# Substitutions in a minibinder against a Fusobacterium FMN-binding domain-containing protein

The target was an FMN-binding domain-containing protein from Fusobacterium.

Target sequence: MKKLKSLMAISFVVLSLGGFAADKMYEATAEAKGYNEEGVPIVLTVKAIKKDGKVVVTDIVAKHQETDKVGGTAIEQLIEEVKTKQNYNKLDSVAGATSTSAGFRRAIRNAVKDIEKQN

Starting binder sequence: RREQFRRYYDDNPDHFKDMFQAYVEDQLAQQGQQPVSVDDMSDEAFEKYFQGFVKDFLAQKAAAA

Modelled complex:
């Protein structure tokens, strides 16, 4: 009866995988112009959950052409700062990247506002 | 004077104008103020923000060099 015990173990694993309720995931995309002299915007796709009536950002994917070592690095830093501090409404500029930071701030703020309106 | 700054602004590509609008909204938000269209600004406010915007843009350009 070894096969029957193996089937029961597999079923137990499947039930464990399906047993967790996940928070509803919200998503929005917003864009704003940063430093890029050709006018290519910073496009942010934001994923979030809502806790206690507040948007909690879980992931940010950026598409941009702020690819110099100043602007591109600033975007990476701002992404990690928002994810860890949730300061999307009070985000400071990265030194030396004020124009990129302003565009990022505008885009993240708009994406979060979109998520706030979703039910 | 006033016309000169607005003429420089008007001669730039639309994406540069959008960048200036974004700069102004960002500055006002940091001061807890509501957004204002740059087209509706007083000449004094326009000059102040435009000079600040150009300074910040050129500083990033220099840092990227």
């Amino acid at each position: 009866m070894k096969k029957l015990k193996s089937l029961m173990a597999i079923s137990f694993v499947v039930l464990s995988l399906g047993g967790f309720a996940a928070d509803k995931m919200y998503e929005a995309t917003a864009e704003a112009k940063g430093y890029n002299e050709e006018g290519v915007p910073i496009v942010l796709t934001v994923k979030a959950i809502k806790k206690d009536g507040k948007v909690v950002v879980t992931d940010i994917v950026a598409k941009h052409q702020e690819t110099d070592k100043v602007g591109g690095t600033a975007i990476e830093q701002l992404i990690e700062e928002v994810k860890t501090k949730q300061n999307y409404n009070k985000l400071d500029s990265v030194a030396g990247a004020t124009s990129t930071s302003a565009g990022f701030r505008r885009a993240i703020r708009n994406a979060v506002k979109d998520i706030e309106k979703q039910n | 004077r006033r016309e000169q700054f607005r003429r420089y602004y008007d001669d730039n590509p639309d994406h540069f104008k959008d960048m200036f609008q974004a700069y102004v909204e960002d500055q006002l938000a940091q001061q807890g103020q509501q957004p204002v269209s740059v087209d509706d600004m007083s000449d004094e406010a326009f000059e102040k923000y435009f000079q600040g915007f150009v300074k910040d843009f050129l500083a990033q350009k220099a840092a990227a060099a």

All structures, and every gain, loss or tie described here, were computed rather than measured.

## Helix 2 at target K33, and helix 1

The first mutant of the binder was H15D+D18E+Q51P. In helix 2, H15 had rested against target K33, E38 and G39 and hydrogen-bonded to the backbone of target E37, while D18 had formed a salt bridge with target K33. Q51, in helix 3, had no lasting contact. The mutant came out behind the starting design in the prediction, and it could not be placed reliably on the target. An aspartate beside the target's glutamates and a proline within a helix were both plausible liabilities, but neither was tested alone.

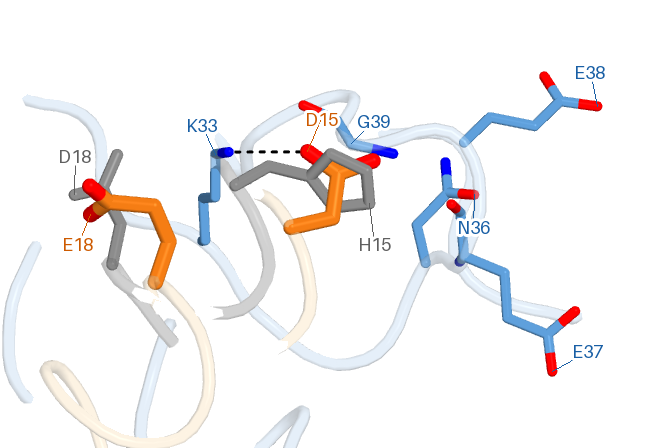
Binder H15D and D18E near target K33 and N36 to G39, with old side chains in gray, new ones in orange and target residues in blue. Here and below, any dashes link polar atoms that lie close in one sampled model; the text follows the consensus of the predictions, so the two can differ.

Y9L changed a helix 1 tyrosine that had no persistent contact with the target. The prediction put it about level with the starting design, which remained the running best. The leucine did not engage the target either. At the far end of the binder, A63 replaced Q60 against target G96 and A64 reached target V70, with no evident net effect.

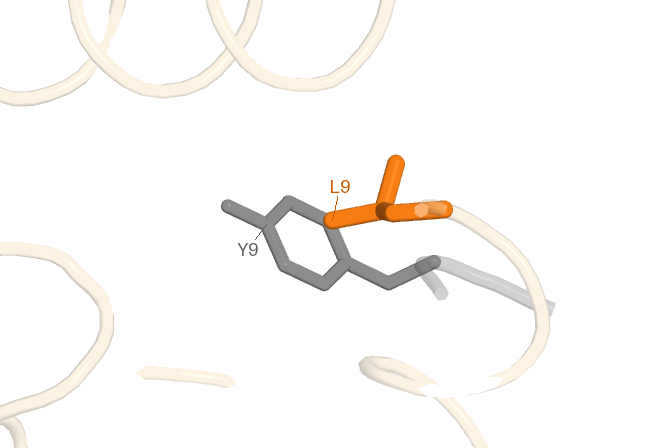
Binder Y9L, with no target residue near enough to be drawn.

## Helix 3 at target Y35 and G96 to T100

H15D+Q60D+K61E combined the replacement of H15, the neighbour of target E38, with two changes in helix 3. Q60 had lain against target Y35, G96 and A97, hydrogen-bonding to the backbone of target S99 and T100 and to the T100 side chain. K61 had touched target Y35 and formed a salt bridge with target E37. This mutant fell behind in the prediction and had no dependable docked position. It brought added negative charge toward an acidic target loop and shortened residue 60, and either could have contributed.

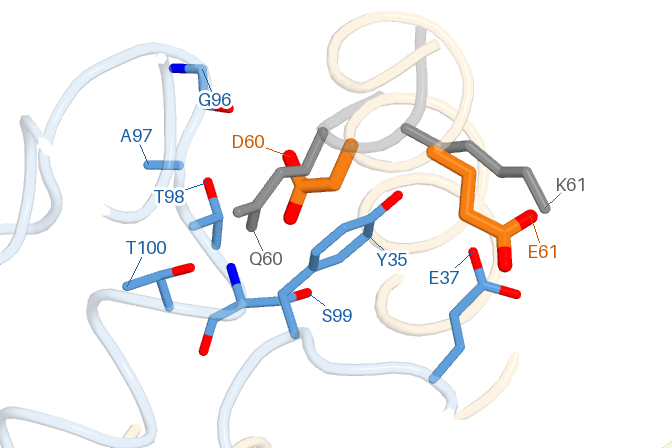
Binder Q60D and K61E, overlaid on the earlier design's pose, near target Y35, E37 and G96 to T100.

M19F+F57E+Q60T replaced residues gathered around target Y35. M19 had also touched target K33, F57 had touched target E37, and Q60 had bonded to target S99 and T100. The prediction placed the mutant behind the running best, with no trustworthy arrangement of the complex. Disrupted packing around the target tyrosine was a reasonable explanation, though no single substitution could be blamed.

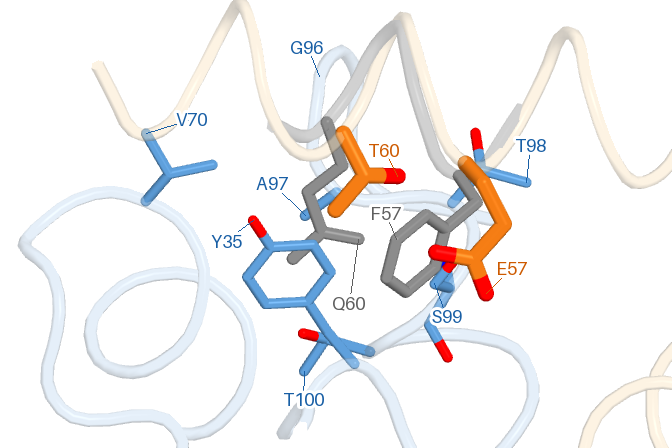
Binder Q60T and F57E, overlaid on the earlier design's pose, near target Y35, V70 and G96 to T100.

In D18Y+D56N+Q60K, the old residues had supplied the salt bridge to target K33 (D18), a contact with target T98 (D56) and the hydrogen bonds to target S99 and T100 (Q60). The mutant came out behind, and its modelled placement was uncertain. Lysine cannot accept hydrogen bonds as glutamine does, which may have mattered alongside the loss of the acid at position 18.

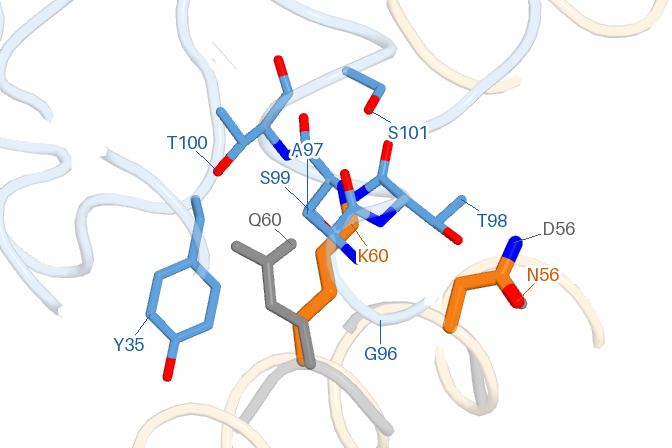
Binder Q60K and D56N, overlaid on the earlier design's pose, near target Y35 and G96 to S101.

## Helix 2 at the target's arginines

Next came A22D+E25W+D56T. A22 had touched target R106, E25 had formed a salt bridge with that arginine, and D56 had sat against target T98. In the prediction the mutant trailed the running best and found no convincing fit. Removing the charge at 25 or crowding position 22 might have been responsible, but the changes were not separated.

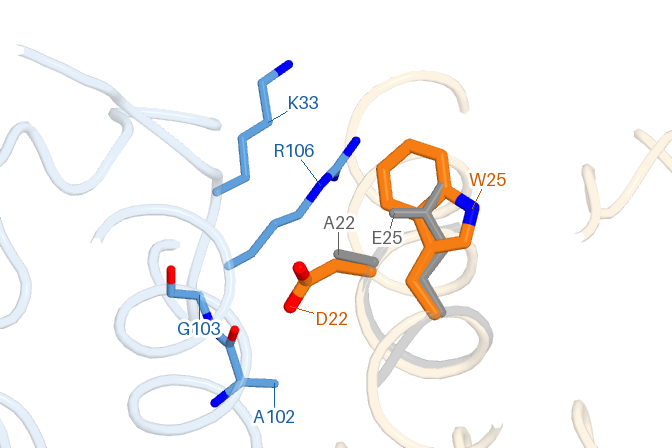
Binder E25W and A22D, overlaid on the earlier design's pose, near target K33, A102, G103 and R106.

D26W replaced an aspartate that had contacted target A102 and formed salt bridges with target R105 and R109. It came out behind in the prediction, leaving no reliable complex to inspect. This single substitution suggested that the positively charged patch suited a compact acid better than a bulky, neutral ring.

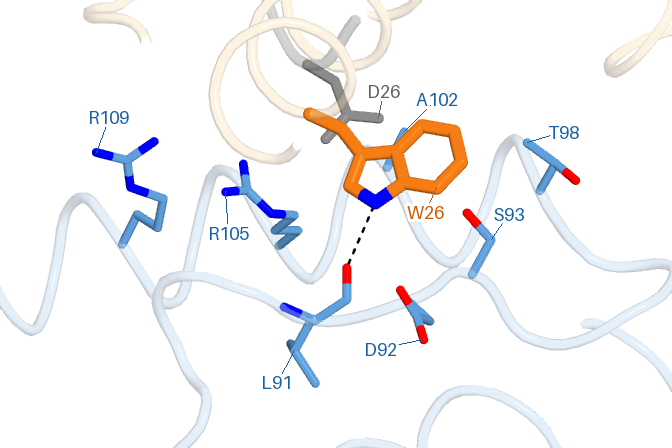
Binder D26W near target A102, R105 and R109.

## Binder position 60 at the start of a target helix

Q60E exchanged the amide that had bonded to target S99 and T100 for a carboxylate of nearly the same shape. The mutant came out ahead in the prediction and became the running best. E60 kept the glutamine's contacts and added a hydrogen bond to the backbone of target T98, while binder A64 gained contact with target T67 and V70. Target T98 to T100 begin a helix, where backbone NH groups lack their usual partners. A carboxylate probably capped them well enough to outweigh the nearby negative charge of target E66.

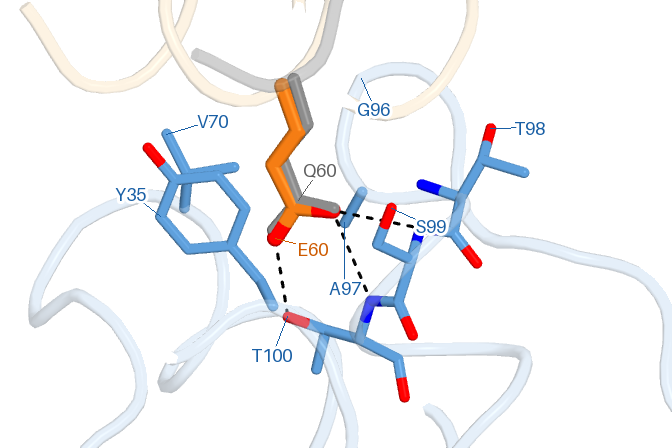
Binder Q60E near target Y35, V70 and G96 to T100.

## Helix 2 and the following loop along target R105 to R109

A22S+A29V+P35I was made with E60 in place. A22 had touched target R106, A29 had only grazed target R109, and the loop residue P35 had no stable contact. The prediction put this mutant ahead, and all three substitutions were carried forward. S22 hydrogen-bonded to target R106 and the backbone of target K33, and touched target A102. V29 and I35 both lay against target R109. Binder Q21 and E25 gained packing with target R106 and binder Y23 with target T98, although D26 lost its salt bridge to target R109. The small hydroxyl, the nonpolar cover for the long arginine side chain, or both could have explained the gain.

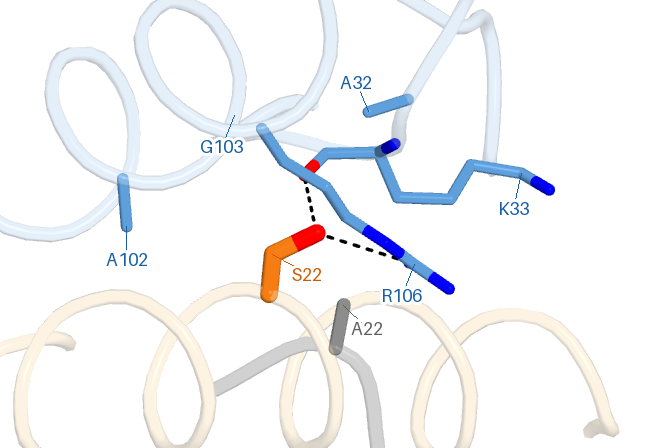
Binder A22S near target K33, A102 and R106.

S22E+Y23H+K61Y altered that serine, the tyrosine beside target T98, and the lysine paired with target E37. It finished far behind the running best in the prediction. E22 touched target R106 without the serine's hydrogen bonds, H23 had no lasting contact, and Y61 kept target Y35 but lacked the salt bridge. Binder Q21 also left target R106, and E25 lost a salt bridge to target R109. These combined losses probably accounted for the drop.

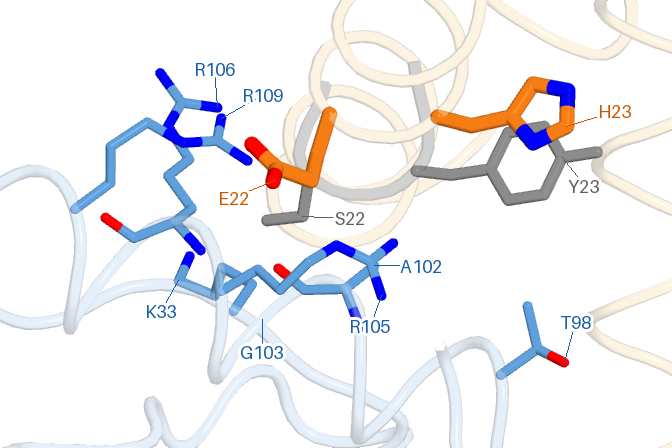
Binder S22E and Y23H near target K33, T98, A102 and R106.

Q30R changed a helix 2 glutamine that had not consistently reached the target. The mutant came out behind in the prediction. R30 sat close to target R105, while binder S22 lost its packing with target A102 and D26 its packing with target R105. Repulsion between the arginines may have unsettled this stretch.

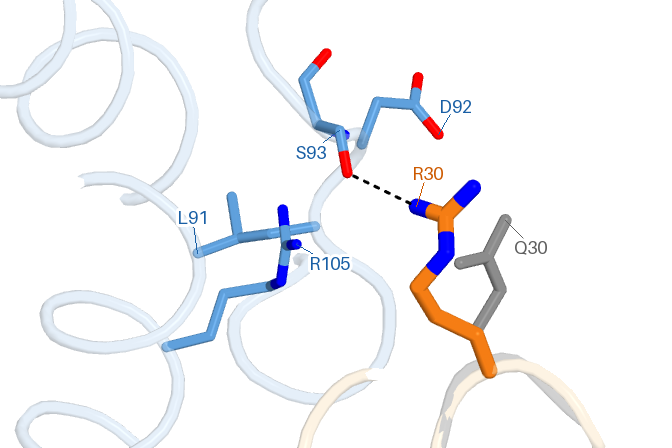
Binder Q30R near target L91 to S93 and R105.

## The target's Y35 loop and R109 edge

H15E+F57Q+E60Q replaced the histidine lying along target E37 to G39, the phenylalanine against target Y35 and E37, and the glutamate bonded to target T98 to T100. The prediction left it far behind, without a credible docked structure. Restoring glutamine undid an earlier gain, and the acid at 15 and the missing ring at 57 may have added to the cost.

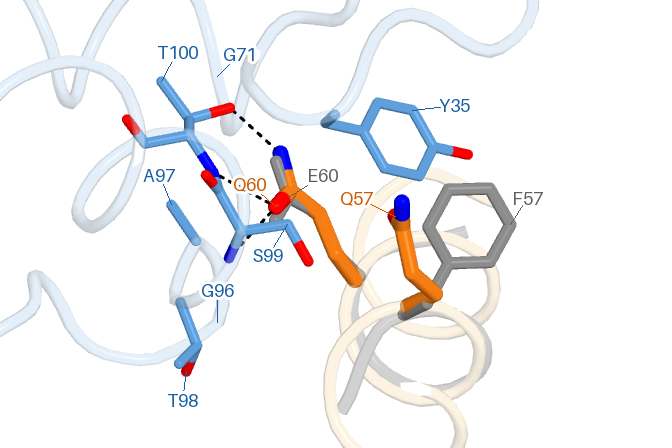
Binder E60Q and F57Q near target Y35 and G96 to T100.

V29Q+I35P+F57H changed the nonpolar residues beside target R109 and the ring against target Y35 and E37. This mutant came out behind in the prediction. Q29 still touched target R109 and hydrogen-bonded to it, whereas P35 made no lasting contact. H57 kept the phenylalanine's partners and added a hydrogen bond to target E37. Binder M19 lost target K33 and Y23 lost target T98, so the new hydrogen bonds apparently did not repay the lost packing.

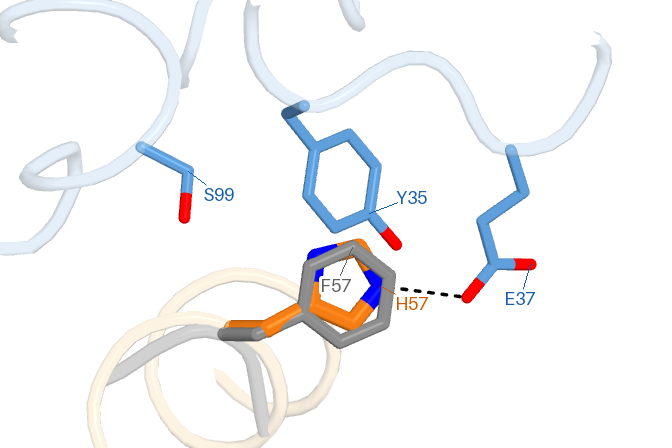
Binder F57H near target Y35, E37 and S99.

V29Q was then tried alone, replacing the valine against target R109. It landed behind the running best in the prediction. Again Q29 touched and hydrogen-bonded to the arginine, and again binder Y23 lost target T98. This substitution was enough for a setback, perhaps because an exposed hydrogen bond from a flexible side chain gains little over bonding to water. The separate effects of I35P and F57H remained unknown.

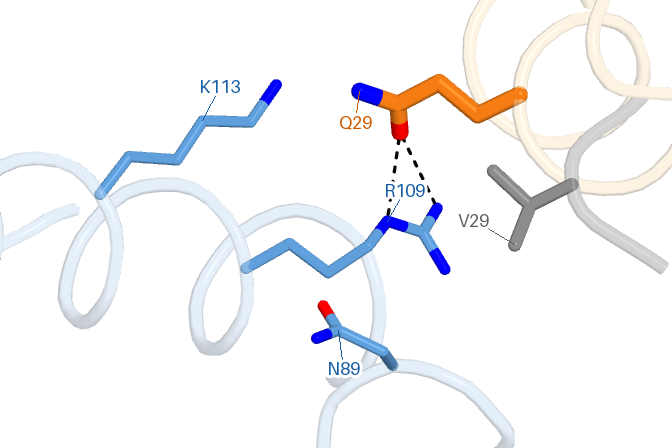
Binder V29Q near target N89, R109 and K113.

## The rim near target S93

Y9L+Q30R+D40N changed residues in helix 1, helix 2 and a loop, none of which had been in regular contact with the target. The mutant came out ahead in the prediction and became the running best, carrying all three forward. R30 remained near target R105 but now hydrogen-bonded to target S93, while L9 and N40 stayed unengaged. That bond may have helped, yet Q30R alone had fallen behind, Y9L had been level in the starting design, and D40N was never isolated. The contacts did not explain why the combination behaved differently.

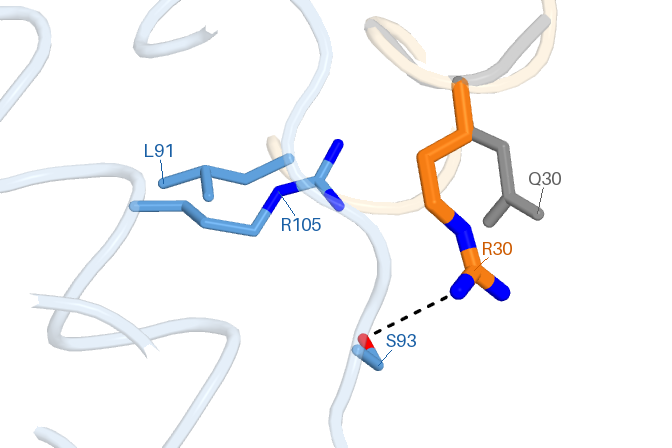
Binder Q30R near target L91, S93 and R105.

## Binder positions 57 and 60 beside target Y35

F57I replaced the aromatic ring that had rested against target Y35 and E37. The prediction put it far behind the running best, and no reliable placement emerged. Hydrophobicity alone seemed insufficient: the shorter, branched isoleucine probably could not reproduce the ring's reach and flat surface.

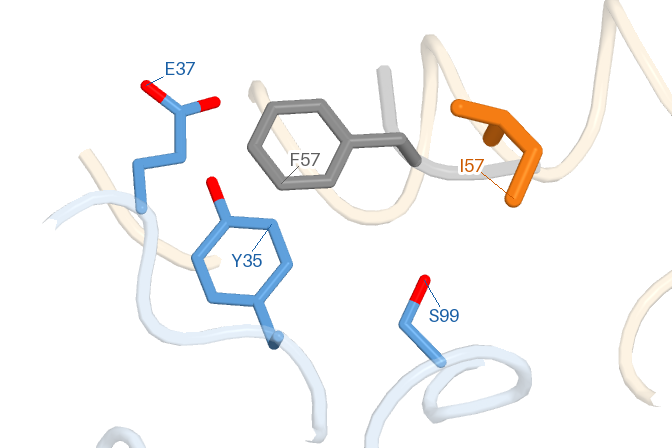
Binder F57I near target Y35, E37 and S99.

E60D shortened the glutamate that had touched target Y35, V70 and A97 and bonded to the backbone of target T98 to T100. It came out far behind in the prediction, with its position on the target unresolved. Because the charge was unchanged, the likely problem was that aspartate could not reach the end of the target helix.

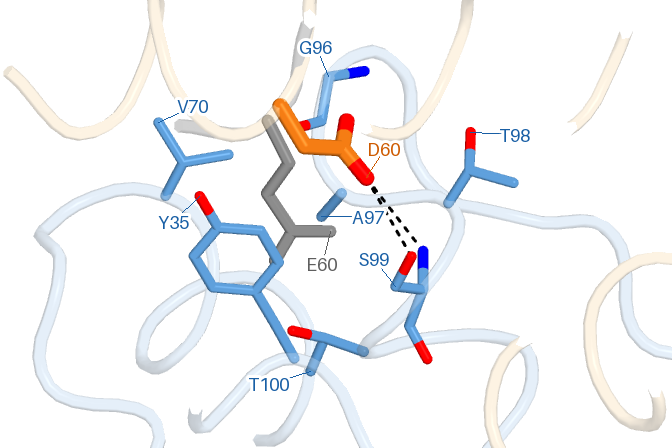
Binder E60D near target Y35, V70 and G96 to T100.

## The whole interface

The best design overall was Y9L+A22S+A29V+Q30R+P35I+D40N+Q60E. It came out far ahead of the starting design in the prediction, with a confidently modelled interface.

Final binder sequence: RREQFRRYLDDNPDHFKDMFQSYVEDQLVRQGQQIVSVDNMSDEAFEKYFQGFVKDFLAEKAAAA

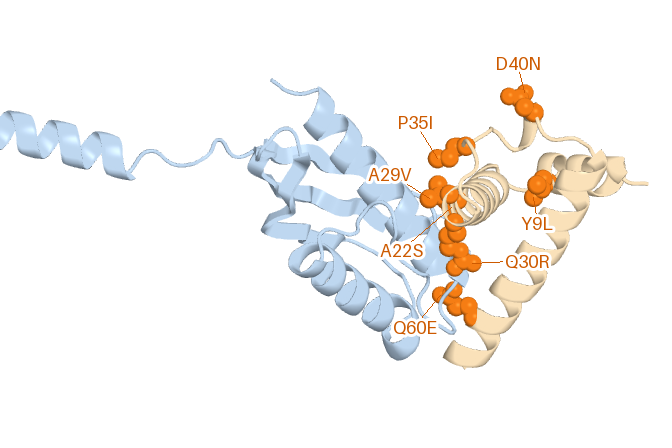
The final complex, with the target in pale blue, the binder in pale orange and side chains that differ from the start as orange spheres.

The predictions most clearly favored a glutamate at binder position 60, long enough to accept hydrogen bonds from target T98 to T100, and a phenylalanine at 57 against target Y35. Around these, binder H15, D18, M19 and K61 held the target loop from K33 to G39, although they were only ever changed in combination.

Along target R105, R106 and R109, the favored design kept acids at binder positions 25 and 26, with a small hydrogen-bonding serine at 22 and nonpolar side chains at 29 and 35. The last three arrived together, and V29 was no longer a clear contact in the final model. Arginine at 30 was favored only alongside Y9L and D40N.

The predictions argued against aspartate at 60, isoleucine at 57, tryptophan at 26 and glutamine at 29. Less directly, they also argued against acids at 15 and 22, which appeared only in combined mutants that fell behind.